The target was a peptidase A2 domain-containing protein from unclassified Candidatus Peregrinibacteria.

Target sequence: MIVFPYIEFLGLAEERVFRPMIPVTFKANGKIFKSYALIDSGADYSILPIEIAGKFKLDLASQPQYRILGAGGNSFTIYKSSVEIEHIIKKSGFREIKWKSIVFFAESGSTILLGQNGFLNRFKVILNGKNKEVEIAQ

Starting nanobody, numbered sequentially along the chain: QVQLVESGGGLVQAGDSLRLSCAASGRTDIIFEMGWFRQAPGKERERVASIKWLPGWTDYADSVKGRFTISRDNAKRTLYLQMNTLKPEDTAVYYCAAETIYGDLYWGQGTQVTVSS

Modelled complex:
Amino acid sequence: MIVFPYIEFLGLAEERVFRPMIPVTFKANGKIFKSYALIDSGADYSILPIEIAGKFKLDLASQPQYRILGAGGNSFTIYKSSVEIEHIIKKSGFREIKWKSIVFFAESGSTILLGQNGFLNRFKVILNGKNKEVEIAQ
Amino acid sequence: QVQLVESGGGLVQAGDSLRLSCAASGRTDIIFEMGWFRQAPGKERERVASIKWLPGWTDYADSVKGRFTISRDNAKRTLYLQMNTLKPEDTAVYYCAAETIYGDLYWGQGTQVTVSS
């Protein structure tokens, strides 16, 4: 079982805010992108910023697209990925977790989300808010 | 691209301490993780310690746990390695390394650390 601490951020009132974000390597078409992804049980699918599709040299022009309502009431477009994206979670001393899944690329927002389909439905994931730790098992 | 310059190496006695520094310049905005590696003559390069830049999470090789401390100064874009209770087996060339969010890996020129008994 891989364990990651929550990541600390400074909140709007300058209070300490802790988020269940984990380091993930994404791969497609021989390209790599490393980032921290927020575990989001409210997301049906994993969502990446559309800029990453460009980095992966993905052509989304013929892919299904959808309008969705953002938290601030503004709508934005998401695009289904044209290929499965490889996901890698690793930590020294632990067996790496590697899988491929379809993601959606969002025109707005910079946060990478790990959602139900393609992540939470495949792994045992524990969000331990008291200890501020994420635990992941296959 | 990222440039890395190490300093702080030298010759010391067993039990002494040293602090290595690594100054990063260039596209430091895309650094994902930094670390220290070492290579002794006739041996393969090995990871000593690493730090994920955003959260500050550290990881250490078993041989240095409790003796070495990796840290960073975001404002100076500088990585440190505090090496305490040095042993002759710590003798090596120490390299600073940076991995970017795109998976590219950059190395410094290395700094020699020699620990005499």

All structures and changes in binding came from computation, not from measurement.

The first mutant, p.Phe32Met in CDR1, was predicted to impair binding severely. In the starting nanobody, Phe32 lay against target Lys34, Ser35 and Tyr36, whereas the mutant could not be placed reliably on the target. A flexible methionine may have covered this stretch of strand less well than a flat ring. The starting design remained the baseline.

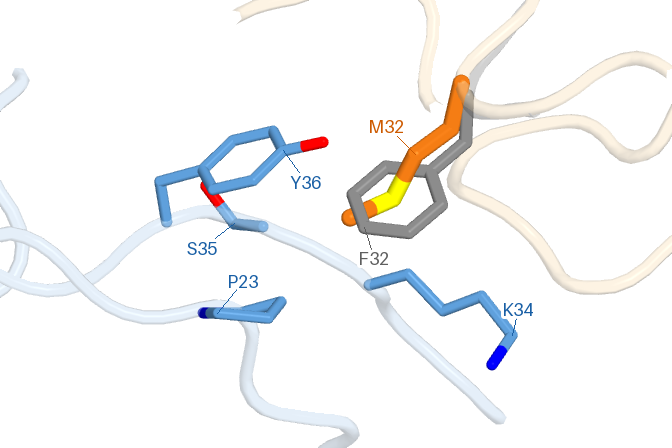
The p.Phe32Met mutant is overlaid on the earlier pose, with the old side chain gray, the new one orange and target Pro23, Lys34, Ser35 and Tyr36 blue. In every panel, a dashed line is a polar contact in that particular model; a bond that most other predictions lack is treated as absent in the text.

For p.Lys52Glu in CDR2, the predicted effect was positive, and this mutant became the baseline. Lysine had rested against target Pro23; glutamate gave up that contact and formed a hydrogen bond with target Tyr36. The gain could have come from the new bond, from removing a positive charge beside a nonpolar ring, or from both.

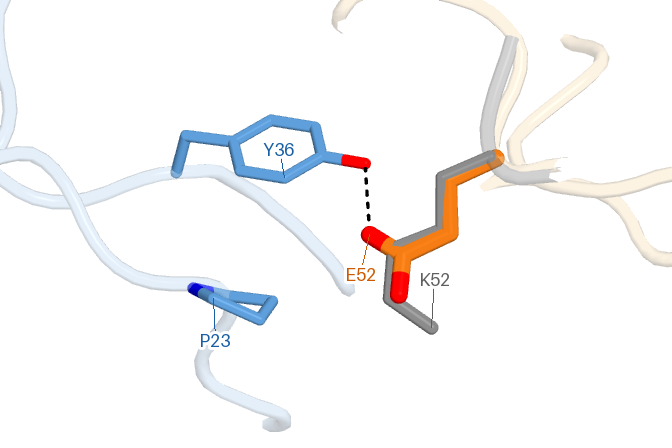
The p.Lys52Glu substitution is shown with target Pro23 and Tyr36.

In CDR3, p.Tyr102Phe left predicted binding essentially unchanged and was not retained. Phenylalanine contacted target Phe33 and Lys55 just as tyrosine had, suggesting that the aromatic ring did the work and the hydroxyl added little.

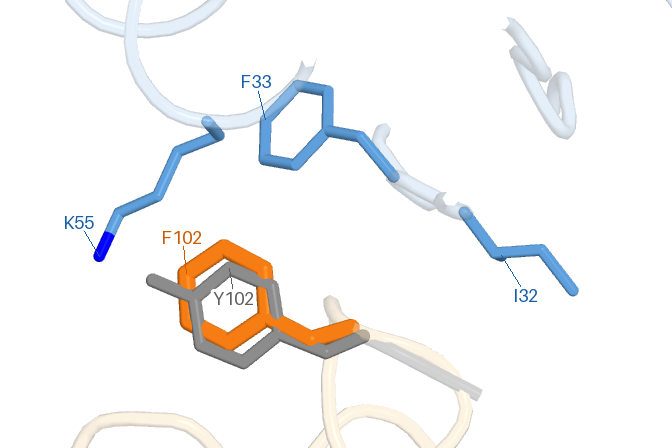
Target Ile32, Phe33 and Lys55 are drawn around p.Tyr102Phe.

The CDR2 substitution p.Pro55Val had a strongly negative predicted effect. Proline had contacted target Ile7 and Tyr36, but the mutant gave no dependable model of the complex for comparison. Because valine is also small and nonpolar, the shape of proline or its restraint on the backbone may have been what mattered.

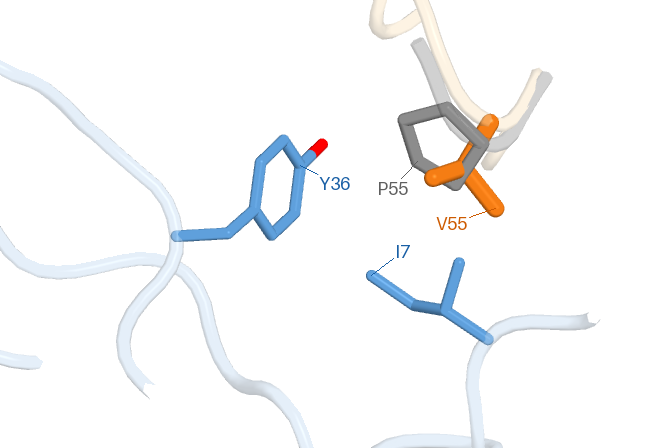
The p.Pro55Val substitution appears beside target Ile7 and Tyr36.

Together, p.Thr100Ala and p.Tyr102Asp were predicted to impair binding. Binder residue 100 only grazed target Lys34, whether it was threonine or alanine. Asp102, however, lost the packing that tyrosine had made with target Phe33 and Lys55 and merely brushed target Ile32. Loss of the ring was the likelier cause, although neither substitution was examined alone.

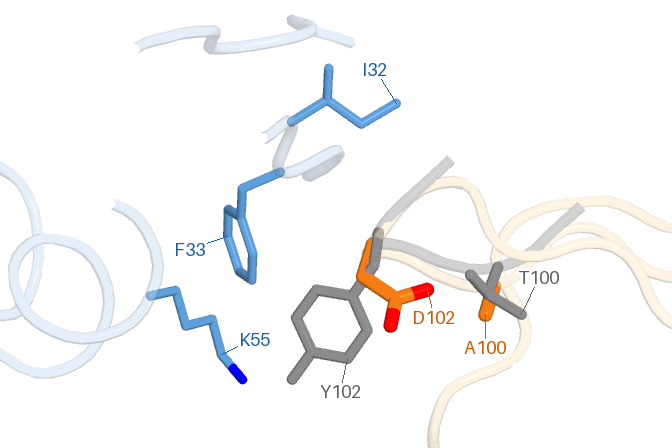
The p.Thr100Ala and p.Tyr102Asp pair is shown with target Ile32, Phe33 and Lys55.

The p.Ile101Gln mutant was predicted to improve binding and replaced the baseline, which now carried Glu52 and Gln101. Like isoleucine, glutamine at this CDR3 position lay against target Phe33 and made a main-chain hydrogen bond with the backbone of target Lys34. It also added a hydrogen bond from its side chain to that backbone. The amide probably helped by satisfying a polar group on the target strand without sacrificing packing.

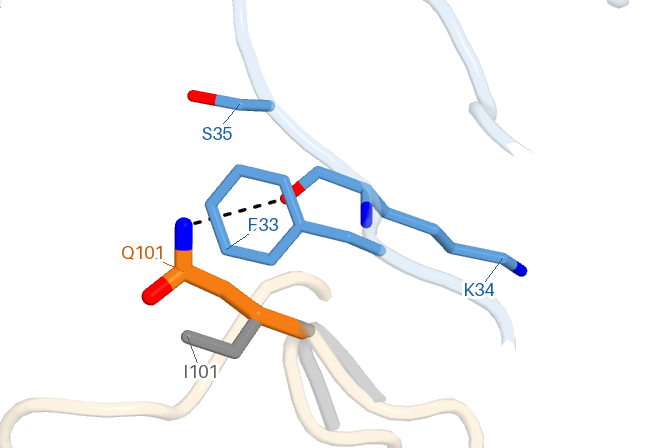
Target Phe33, Lys34 and Ser35 are drawn beside p.Ile101Gln.

Combining p.Glu99Gly with p.Gln101Phe in CDR3 produced a large negative predicted effect. In the baseline, Glu99 packed against target Lys34 and formed a salt bridge with it, while Gln101 bonded to the same residue's backbone. The mutant had no trustworthy bound arrangement. It lacked both the carboxylate and the amide that had engaged this lysine, and glycine may also have loosened the loop, but these contributions could not be separated.

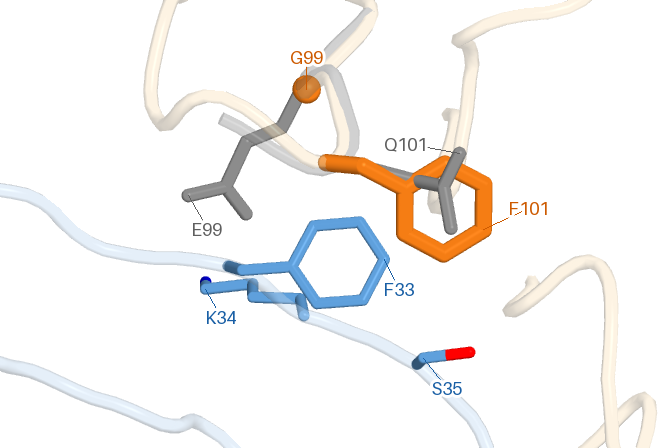
The p.Glu99Gly and p.Gln101Phe mutant is laid onto the earlier pose near target Phe33, Lys34 and Ser35.

When p.Pro55Val was repeated on the baseline containing Gln101, the predicted effect was again negative, though less severe. This time the complex could be modelled, and valine reached target Ile7 and Tyr36 as proline did. The contacts therefore did not explain the loss, leaving proline's control of loop shape as a possible reason.

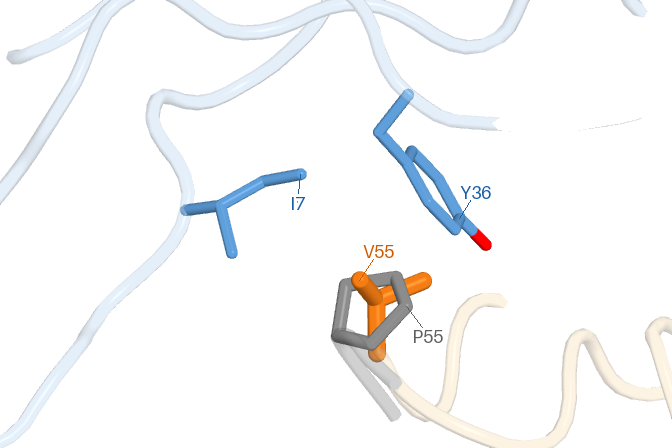
Target Ile7 and Tyr36 are shown with the repeated p.Pro55Val substitution.

A mutant carrying p.Glu52Leu and p.Tyr102Trp was predicted to improve binding, and both substitutions joined Gln101 in the baseline. Leu52 exchanged the hydrogen bond to target Tyr36 for nonpolar contact with target Pro23. Trp102 kept the contacts with target Phe33 and Lys55, and its larger ring system also reached Ile52 in a target helix. Better hydrophobic packing was plausible at both sites, so the gain could not be assigned to either alone.

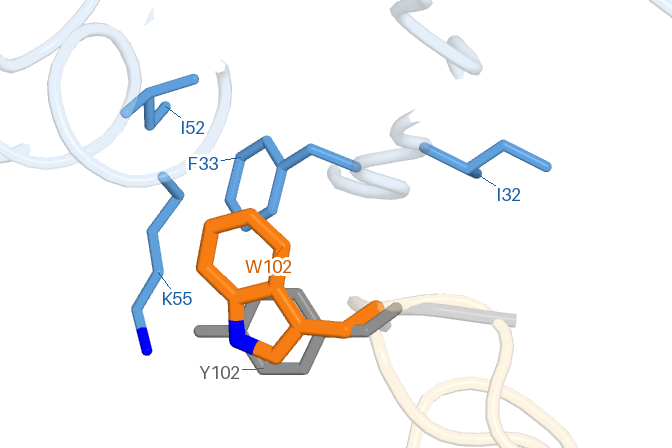
The p.Tyr102Trp substitution appears with target Ile32, Phe33, Ile52 and Lys55.

The pair p.Phe32Arg and p.Leu54Lys was predicted to impair binding greatly. Binder Phe32 had covered target Lys34 through Tyr36, and Leu54 in CDR2 had leaned on the same tyrosine. No convincing complex emerged for the mutant. Long, positively charged side chains were presumably ill suited to a packing surface beside target Lys34, although either substitution might have dominated.

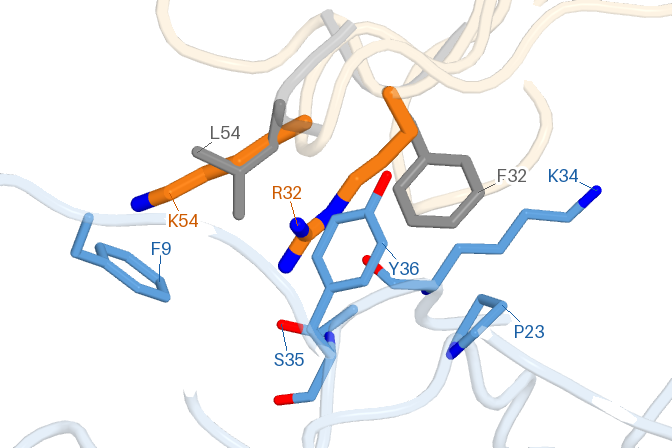
The p.Phe32Arg and p.Leu54Lys mutant is superimposed on the earlier pose, with target Phe9, Pro23, Lys34, Ser35 and Tyr36.

With p.Leu52Ile in the binder, the predicted effect was negative. Isoleucine packed against target Tyr36 instead of Pro23. Since the two side chains have the same size and similar hydrophobicity, the result pointed to shape: branching next to the backbone may have fitted this site less well.

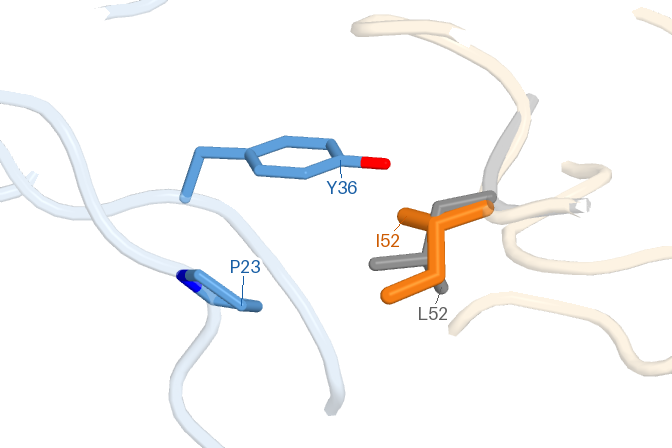
Target Pro23 and Tyr36 are drawn next to p.Leu52Ile.

Introducing p.Phe32Val together with p.Asp59Ser had a strongly negative predicted effect. In the baseline, Phe32 spanned target Lys34, Ser35 and Tyr36, and Asp59 in CDR2 formed a hydrogen bond with Ser92 in a target loop. The mutant's position on the target was too uncertain for contacts to be read. Both replacements were smaller and may have fallen short of their partners, but this mutant alone could not apportion the loss.

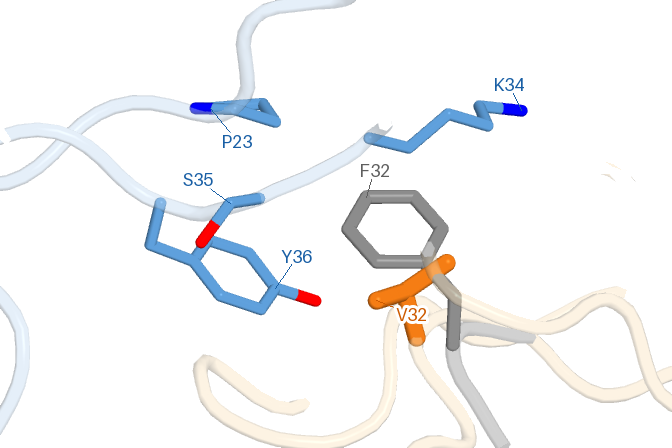
The p.Phe32Val substitution is shown with target Pro23, Lys34, Ser35 and Tyr36.

The binder substitution p.Leu52Asn was predicted to impair binding sharply. Asparagine lost the packing against target Pro23 and formed a hydrogen bond with target Tyr36, as glutamate had done earlier. Such a bond was evidently not enough to make a residue favorable here. This suggested that the earlier gain with glutamate owed something to the removal of lysine, and that target Pro23 was best met by an uncharged, nonpolar side chain.

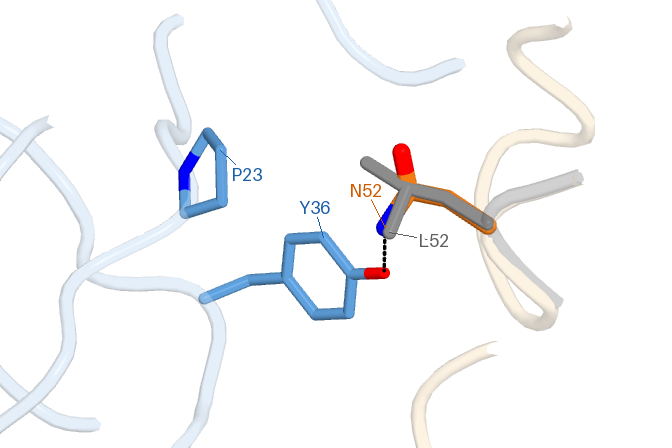
The p.Leu52Asn substitution appears alongside target Pro23 and Tyr36.

A large negative effect was predicted for p.Phe32Asp. Aspartate stayed in contact with target Lys34 and formed a salt bridge to it, but no longer covered target Ser35 or Tyr36. Binder Glu33 also gained a salt bridge to that lysine, while Leu52 lost its packing with target Pro23 and Gln101 its packing with target Lys34. The new charge pairs apparently could not compensate for the missing ring and the disturbed contacts around it.

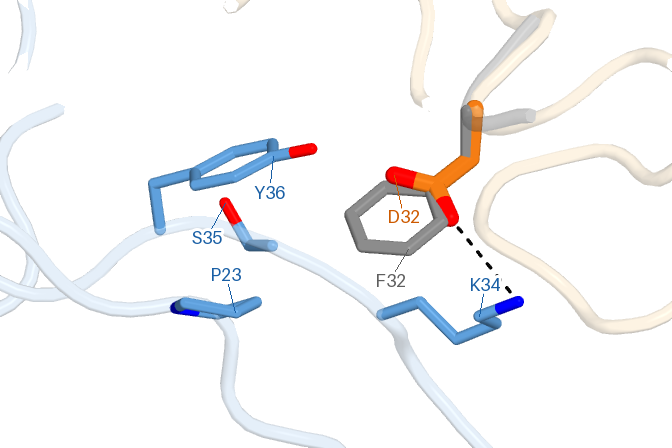
Target Pro23, Lys34, Ser35 and Tyr36 are drawn around p.Phe32Asp.

In CDR2, p.Leu54Asn combined with p.Pro55Ser was predicted to impair binding severely. Asn54 only skimmed target Tyr36, against which leucine had packed. Ser55 preserved the contacts with target Ile7 and Tyr36 and added a hydrogen bond to the latter. Elsewhere, binder Trp57 left target Ile7 and Pro23 and picked up Lys91, binder Leu52 gained contact with target Tyr36, and Gln101 stopped packing against target Lys34. The polar pair seemed to have changed how the loop sat on the hydrophobic surface.

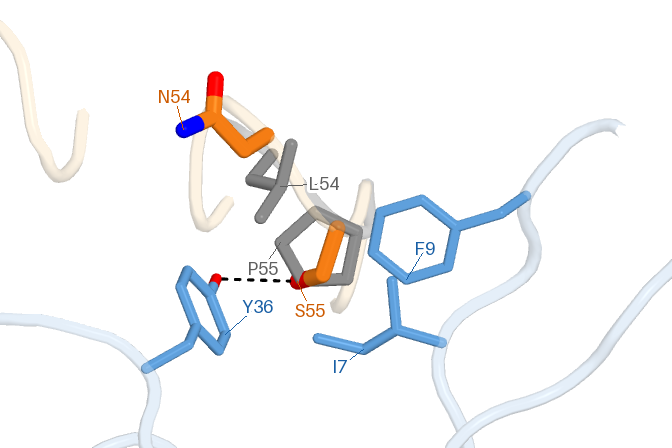
The p.Leu54Asn and p.Pro55Ser pair is shown with target Ile7, Phe9 and Tyr36.

For p.Trp57Leu, also in CDR2, the predicted effect was strongly negative. Tryptophan had stretched across target Phe4, Pro5, Ile7 and Pro23. Leucine kept Phe4 and Pro5 and reached target Lys91, but lost Ile7 and Pro23. Binder Phe32 gained contact with target Pro23, and both it and binder Trp53 gained backbone hydrogen bonds with target Tyr36, without offsetting the loss. This patch appeared to need the breadth of the indole ring as well as its hydrophobicity.

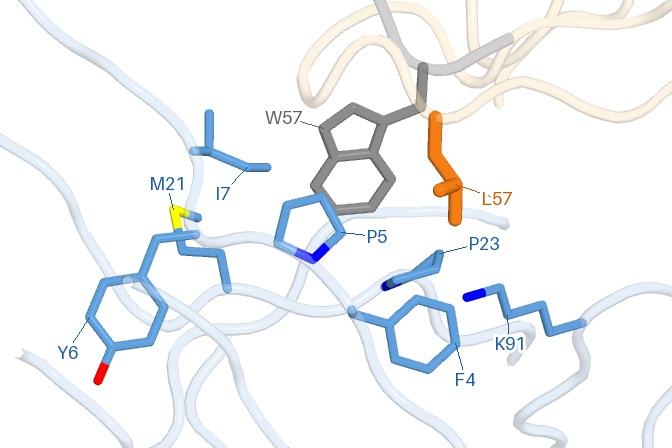
The p.Trp57Leu substitution appears with target residues including Phe4, Pro5, Ile7, Pro23 and Lys91.

On its own, p.Asp59Ser was predicted to impair binding. Serine made only marginal contact with target Ser92, so the loss probably reflected the missing hydrogen bond from aspartate. The penalty was smaller than when p.Phe32Val accompanied it on the same baseline, implying that the valine had added damage of its own.

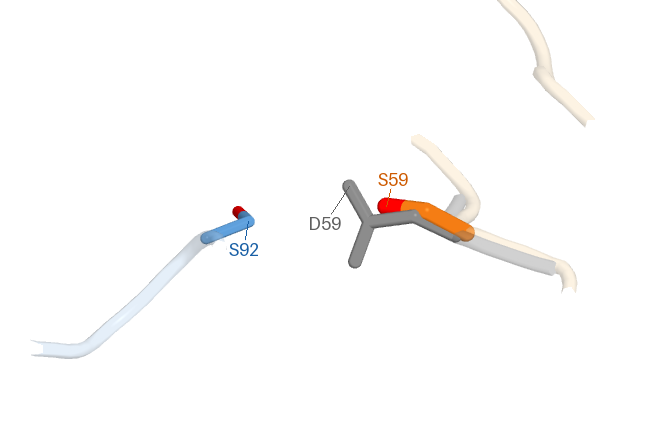
Target Ser92 is drawn beside p.Asp59Ser.

The best design overall carried p.Lys52Leu, p.Ile101Gln and p.Tyr102Trp relative to the starting nanobody. Together these substitutions were predicted to improve binding greatly, and the interface was modelled with confidence.

Final nanobody: QVQLVESGGGLVQAGDSLRLSCAASGRTDIIFEMGWFRQAPGKERERVASILWLPGWTDYADSVKGRFTISRDNAKRTLYLQMNTLKPEDTAVYYCAAETQWGDLYWGQGTQVTVSS

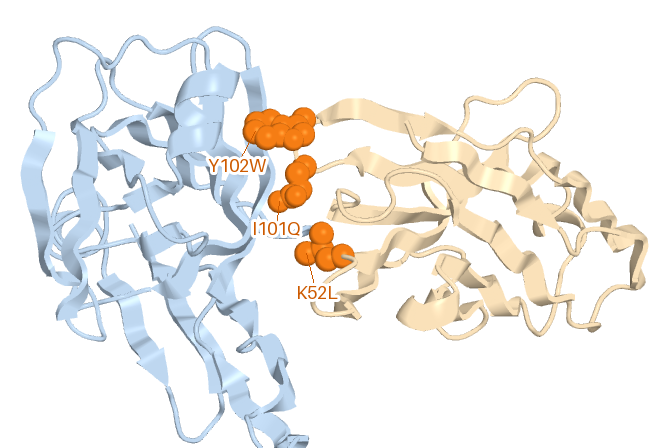
The whole final complex is shown with the target pale blue, the binder pale orange and the side chains that differ from the start as orange spheres.

Taken together, the predictions favored a binder that covered the target's strands with broad nonpolar side chains. In CDR1, they favored phenylalanine at position 32, over target Lys34 to Tyr36; every mutant that replaced it fared far worse. In CDR2, they favored tryptophan at 57 across target Phe4, Pro5, Ile7 and Pro23, proline at 55 against target Ile7 and Tyr36, and leucine rather than isoleucine or asparagine at 52, beside target Pro23. Leucine at 54 also appeared useful against target Tyr36, although it was only changed in combination. In CDR3, position 102 suited an aromatic ring against target Phe33 and Lys55, with tryptophan extending to target Ile52, though its individual benefit was not isolated.

The favored polar residues complemented this packing: glutamine at binder position 101 bonding to the backbone of target Lys34, aspartate at 59 bonding to target Ser92 and, less certainly, glutamate at 99 pairing with the charge of target Lys34. The predictions argued against shrinking the aromatic residues, replacing the CDR2 proline, or giving up well-fitted hydrophobic side chains for polar or charged ones, even where the exchange created a new hydrogen bond or salt bridge.